Mutations in a minibinder against a zinc/iron-chelating domain-containing protein

The target was the zinc/iron-chelating domain-containing protein from a Rhodospirillaceae bacterium.

Target sequence: MTQDAPPPDLVADRDCGGCVECCRVLQINDEEIQKPSGKLCPENSGRGCGIYDRRPGVCRGWFCGWRKLDYLPEDARPDRSGVIVNTNREDDARNCFERHYVIVRGTRSGEDFRGPAAQAVIGALTQRSGLPVWLGFEDSKTLVHPREEIAHLVLNGHPPPAPLAREVAEWRERLGSM

Starting binder sequence: MTKEEKAYEFMRELKNYIEENFGFDFGFDIDDEDLSFEEALDLFAEGLKRYYSRINPYRERYYEEYMDELDEILEEN

All structures and binding outcomes described here were computed, and none was measured.

1. The first round applied p.Glu13Ser/p.Tyr17Gln to helix 1 of the binder, removing a negative charge and an aromatic ring. The starting design could not be placed reliably on the target, so neither old residue had known partners. The variant came out behind in the prediction and was set aside. Its own placement was uncertain too, leaving no contacts to explain the loss.

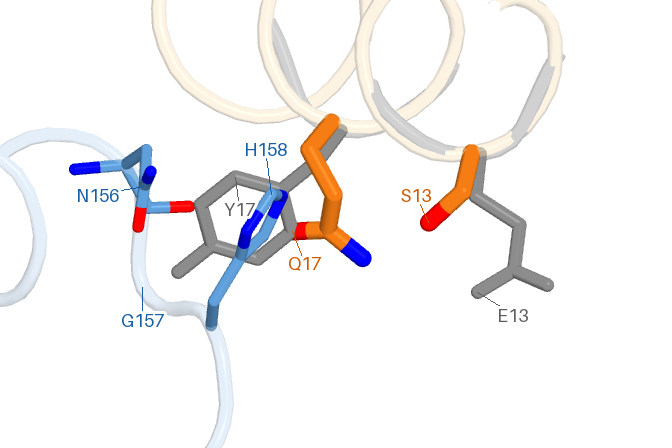
Binder p.Glu13Ser/p.Tyr17Gln, with the old binder laid onto the new pose, old side chains in gray, new ones in orange, and target Asn156, Gly157 and His158 in blue. Only one of the repeated predictions is pictured each time, with dashes for its possible hydrogen bonds; the text follows the consensus of the predictions, so the two can differ.

2. Again on the starting design, p.Tyr17Asn/p.Tyr58Asp exchanged tyrosines in helices 1 and 3, neither with defined contacts, for short polar side chains. The pair was expected to hurt and was not kept. No dependable binding geometry emerged, and the effects of the two mutations could not be separated.

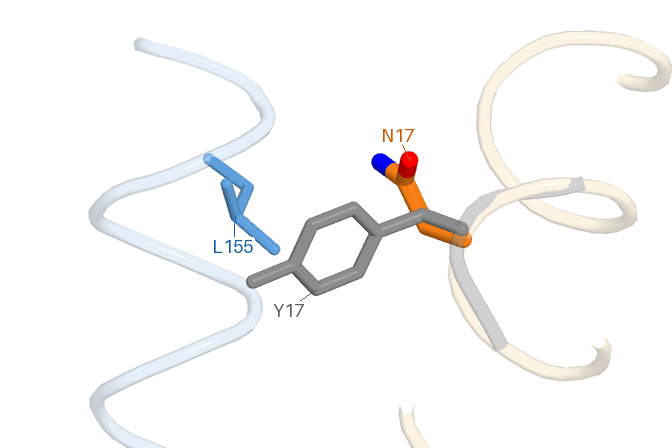
Binder p.Tyr17Asn and target Leu155, with the old binder superimposed on the new pose.

3. The mutations p.Tyr58Thr/p.Tyr62Asp removed two aromatic rings from helix 3, their partners still unknown. They were predicted to be tolerated, and the starting design remained the running best. Since neither design docked convincingly, the tie said little about what these rings might do in a formed interface.

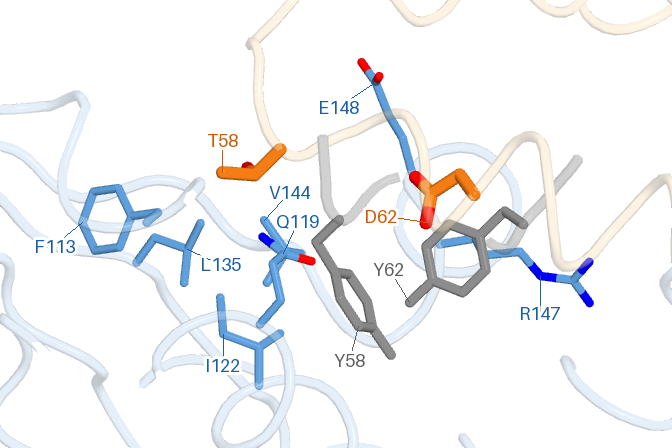
Binder p.Tyr58Thr/p.Tyr62Asp with target residues including Gln119, Ile122, Val144 and Arg147.

4. Further along helix 3, p.Glu65Asn replaced a glutamate that had no assignable contacts with a shorter, neutral amide. The prediction hardly moved, and the mutation was not retained. The binder still lacked a settled position on the target.

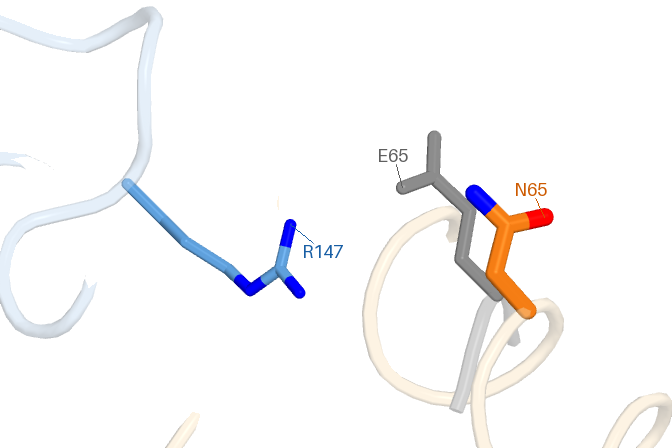
Binder p.Glu65Asn shown with target Arg147.

5. With p.Tyr62Lys, a flexible, positively charged side chain replaced a helix 3 ring whose partners were undefined. The modelled interaction got weaker, so the starting design stayed. The variant's orientation was also unresolved, and no contact could explain why lysine fared worse than the aspartate-containing pair of round 3.

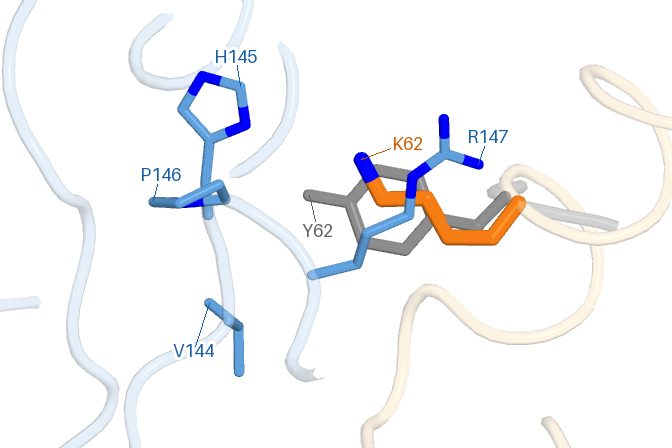
Binder p.Tyr62Lys with target Val144, His145, Pro146 and Arg147.

6. The pair p.Phe22Tyr/p.Ile55Lys added a hydroxyl to a helix 1 ring and a positive charge to the loop before helix 3. Neither old residue had established contacts. This variant came out ahead in the prediction and became the running best, carrying both mutations forward. It now had a well-defined pose. Binder Tyr22 lay against target Glu148, Glu149 and His152 and hydrogen-bonded to the histidine, while binder Lys55 formed a salt bridge with target Glu148. Both plausibly suited this acidic target helix, offering polar interactions that the old side chains could not make, although the round did not separate their contributions.

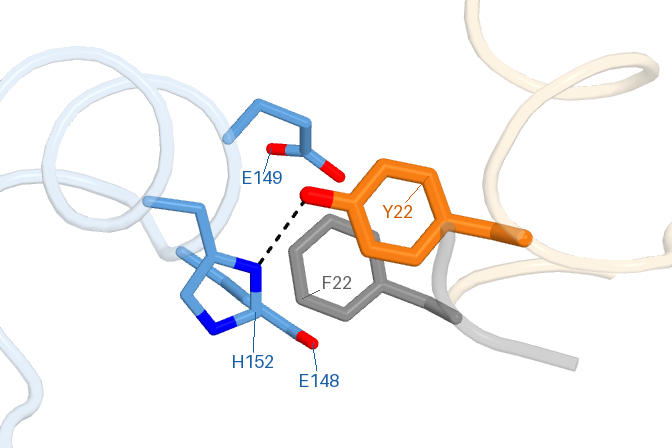
Binder p.Phe22Tyr with target Glu148, Glu149 and His152.

7. In p.Phe10Ile/p.Pro57Asp, the helix 1 phenylalanine had rested on target Pro163, and the proline at the start of helix 3 on target Arg114. The combination was predicted to be damaging and was dropped. Binder Ile10 still met Pro163, and Asp57 formed a salt bridge with Arg114. Binder Leu14 also gained packing against target Pro163 and Leu164, and binder Arg59 hydrogen-bonded to the backbone of target Leu143. These gains did not explain the decline; losing the larger ring or the rigidity of proline may have outweighed them.

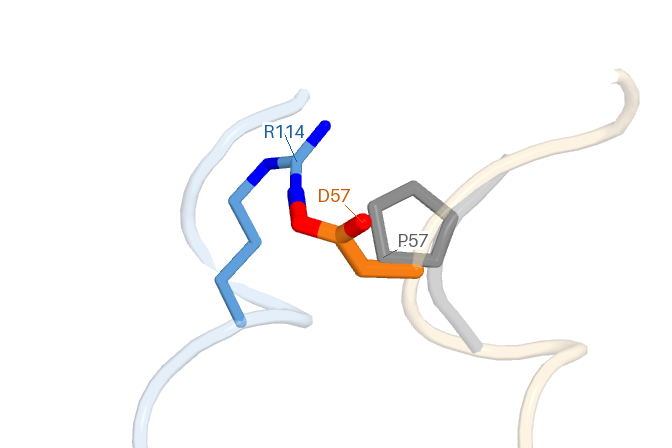
Binder p.Pro57Asp shown with target Arg114.

8. The mutation p.Glu65Tyr removed a helix 3 carboxylate that had formed a salt bridge with target Arg147. It was predicted to be tolerated but did not displace the running best. Binder Tyr65 and Tyr52 now leaned on Arg147, and binder Leu14 and Tyr17 on target Leu164, while binder Glu69 lost its own salt bridge to the arginine. Either the new packing compensated, or those charge pairs had contributed little.

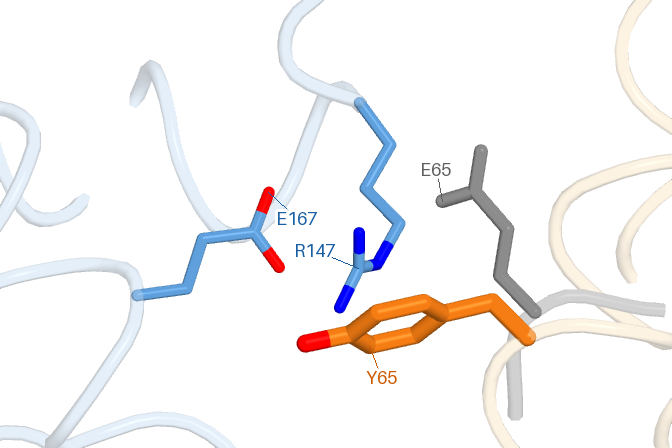
Binder p.Glu65Tyr with target Arg147 and Glu167.

9. Two glutamates were replaced in p.Glu13Lys/p.Glu65Trp. Binder Glu13 had hydrogen-bonded to the backbone of target Ala162 and lain against Pro163, while binder Glu65 had paired with target Arg147. The modelled interaction got much weaker, and the variant was rejected. No reliable pose survived. Because position 65 had just accepted an aromatic ring, the charge reversal at position 13 was a reasonable suspect, but the greater bulk of tryptophan could not be excluded.

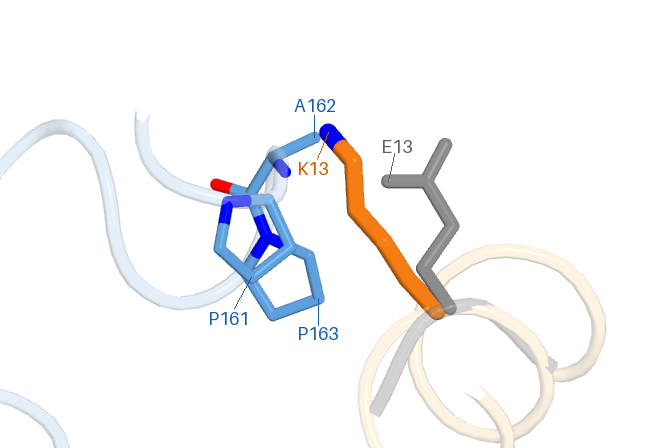
Binder p.Glu13Lys laid onto the earlier design's pose, with target Pro161, Ala162 and Pro163.

10. On its own, p.Lys55Leu put a hydrophobic side chain in place of the loop lysine that had paired with target Glu148. It was expected to hurt, and lysine was kept. The binder could no longer be placed with confidence, even with its Tyr22 present. Together with the uncertain poses of the earlier isoleucine designs, this suggested that the salt bridge helped to fix the binder's orientation.

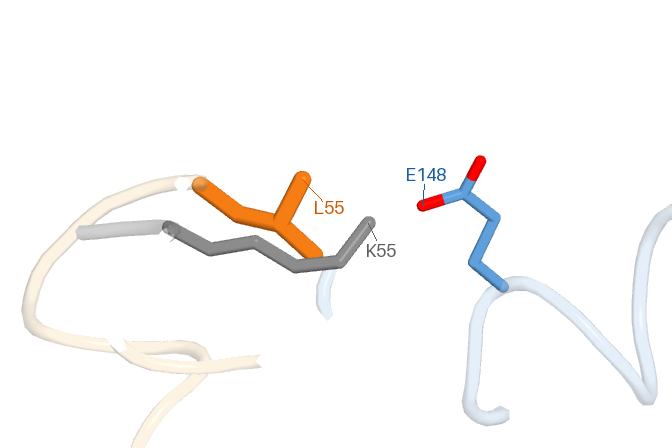
Binder p.Lys55Leu shown with target Glu148.

11. The conservative mutation p.Glu13Asp shortened the helix 1 side chain that had reached the backbone of target Ala162 and touched Pro163. The predicted outcome was essentially unchanged, as was the running best. Binder Asp13 kept the proline contact but lost the hydrogen bond. Elsewhere, binder Tyr52 settled against target Glu149, and binder Tyr58 against target Ile122. The hydrogen bond therefore seemed dispensable, at least when the negative charge and packing remained.

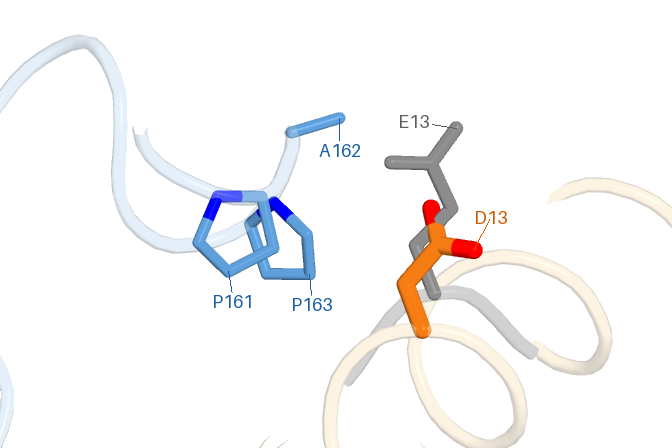
Binder p.Glu13Asp with target Pro161, Ala162 and Pro163.

12. In helix 3, p.Tyr58Glu/p.Arg61Ala replaced a tyrosine that had packed against target Leu135, Thr142 and Val144, and an arginine that had also rested on Val144. The variant came out level in the prediction and was not adopted. Binder Glu58 only grazed target Gln119 and Leu135, and Ala61 had no lasting partner. Binder Tyr66 lost its hydrogen bond to target Glu149, and binder Glu69 its salt bridge to target Arg147. Gains in helix 1 may have offset these losses, since binder Leu14 now met target Pro163 and Leu164, and binder Tyr17 also reached Leu164.

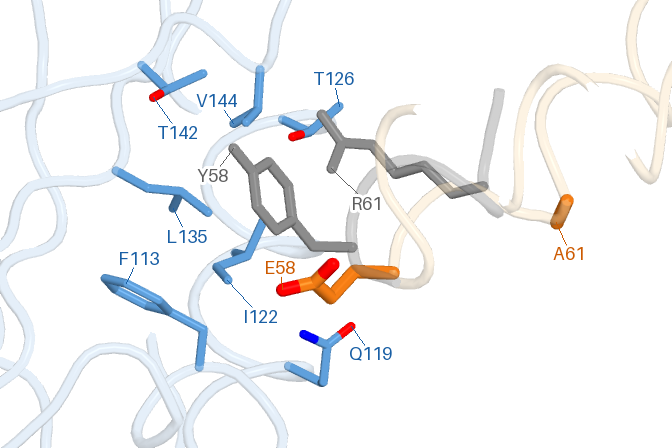
Binder p.Tyr58Glu/p.Arg61Ala with target residues including Gln119, Leu135, Thr142 and Val144.

13. The pair p.Tyr17Lys/p.Lys55Leu removed a helix 1 ring that had lain across target Glu149, Leu153 and Pro161, along with the loop's salt bridge to target Glu148. It was predicted to be severely damaging and was discarded. The complex had no dependable geometry. The setback exceeded that of p.Lys55Leu alone, suggesting that a charged, flexible chain at position 17 was a poor substitute for a ring on this partly nonpolar surface.

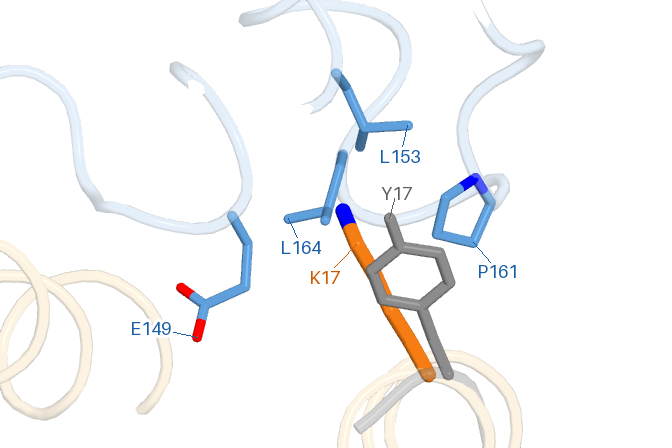
Binder p.Tyr17Lys laid onto the earlier design's pose, with target Glu149, Leu153, Pro161 and Leu164.

14. With p.Tyr17His/p.Glu65Asp, a smaller ring replaced the tyrosine on target Glu149, Leu153 and Pro161, and a shorter acid replaced the glutamate paired with target Arg147. The modelled interaction held steady, and the running best stood. Binder His17 retained the contacts with Leu153 and Pro161, Asp65 scarcely reached Arg147, and binder Tyr58 gained packing against target Ile122. A ring over the leucine and proline appeared sufficient at position 17, while the salt bridge from position 65 again seemed optional.

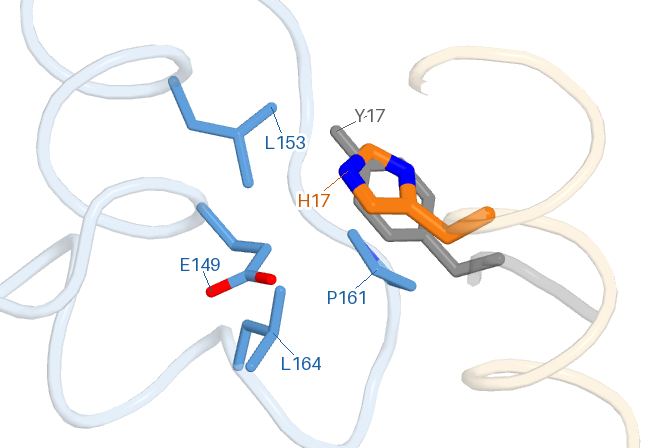
Binder p.Tyr17His with target Glu149, Leu153, Pro161 and Leu164.

15. Neighbours in helix 1 were changed by p.Glu13Phe/p.Leu14Ile. The glutamate had engaged target Ala162 and Pro163, whereas the leucine had only brushed target Pro163 and Leu164. The variant came out far behind in the prediction and was abandoned. With its placement uncertain, contacts offered no explanation. A bulky, uncharged ring may have fitted poorly at position 13, or the beta-branched isoleucine may have disturbed the helix.

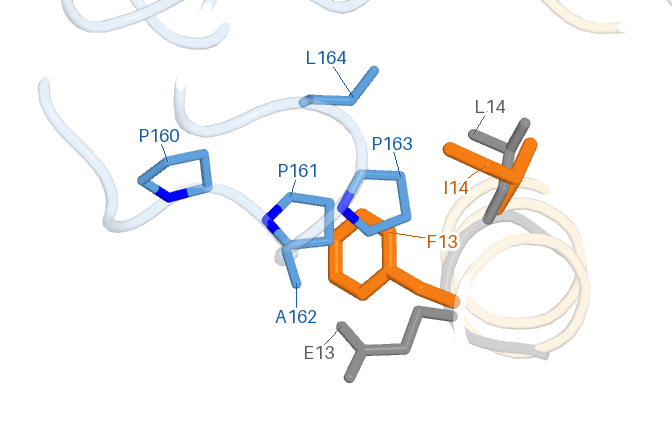
Binder p.Glu13Phe/p.Leu14Ile laid onto the earlier design's pose, with target Pro160 through Leu164.

16. The mutation p.Tyr66Leu placed a smaller, nonpolar side chain in helix 3, where tyrosine had packed against target Arg147 and Leu164 and hydrogen-bonded to target Glu149. The modelled interaction got much stronger, making this the running best. Binder Leu66 made only glancing contact with Arg147, and binder Glu65 and Glu69 lost their salt bridges to it. Meanwhile, binder Leu14 closed onto target Pro163 and Leu164, and binder Tyr17 onto Leu164. Removing the ring may have let helix 1 seat better. Similar packing had appeared without benefit in rounds 8 and 12, however, so the contacts did not fully explain the gain.

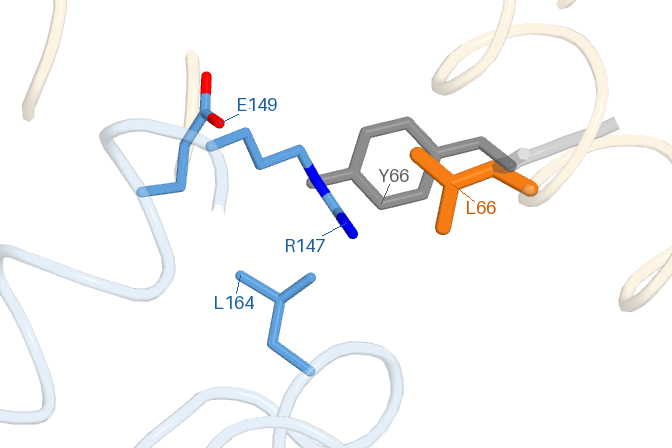
Binder p.Tyr66Leu with target Arg147, Glu149 and Leu164.

17. On the design carrying Leu66, p.Asn56Tyr/p.Arg61Gln changed a loop asparagine with no persistent target contact and a helix 3 arginine that now only skimmed target Gly123 and Thr126. The pair was predicted to be advantageous and was kept. Binder Tyr56 nestled against target Phe113, Arg114 and Leu135, and binder Gln61 hydrogen-bonded to Thr126. Binder Tyr58 gained packing with target Gln119 and a hydrogen bond to the backbone of target Val144. Binder Tyr62 met target His145, while binder Tyr51 lost its packing against target Glu149. Covering a largely hydrophobic patch and giving the threonine a polar partner could both have helped, but neither mutation was tested alone.

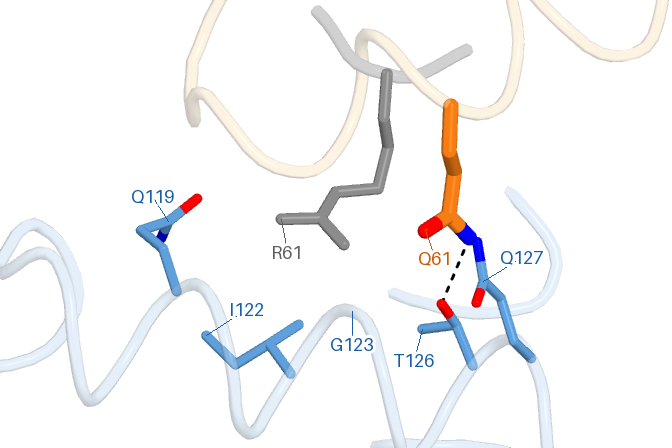
Binder p.Arg61Gln with target Gln119, Ile122, Gly123, Thr126 and Gln127.

The best design overall carried p.Phe22Tyr/p.Ile55Lys/p.Asn56Tyr/p.Arg61Gln/p.Tyr66Leu. It came out far ahead of the start in the prediction, with a confidently modelled interface.

Final binder sequence: MTKEEKAYEFMRELKNYIEENYGFDFGFDIDDEDLSFEEALDLFAEGLKRYYSRKYPYREQYYEELMDELDEILEEN

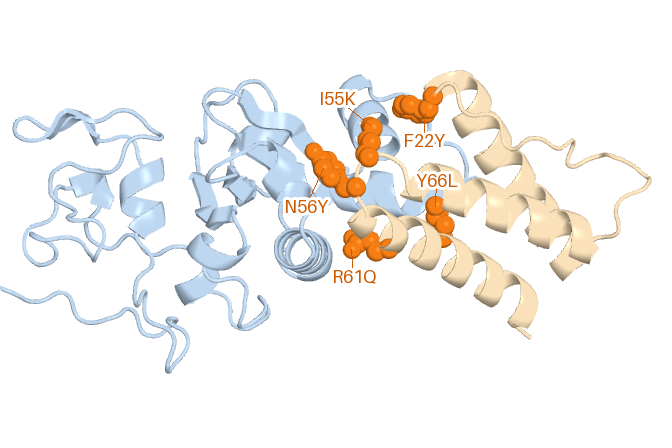
The final complex, with the target in pale blue, the binder in pale orange and side chains that differ from the start as orange spheres.

The predictions favored polar partners for the target helix bearing Glu148, Glu149 and His152. The clearest was lysine at binder position 55, accompanied by hydrogen-bonding tyrosines at 22, 51 and 52. Target Leu153, Pro161, Pro163 and Leu164 were covered by binder Phe10, Leu14 and a ring at 17, either tyrosine or histidine, with either acidic residue accepted at 13. At 66, leucine was strongly preferred to tyrosine despite touching the target less.

Around target Phe113, Leu135 and Thr126, the predictions favored binder Tyr56 and Gln61 together. Binder Tyr58 and Tyr62 supplied packing and hydrogen bonds to the target backbone, although Tyr58 had been replaceable in an earlier design. Salt bridges to target Arg147 appeared expendable. The predictions argued against an aliphatic residue at 55 and, less certainly because they came in paired mutations, against lysine at 17, lysine or phenylalanine at 13, and isoleucine at 10 combined with aspartate at 57.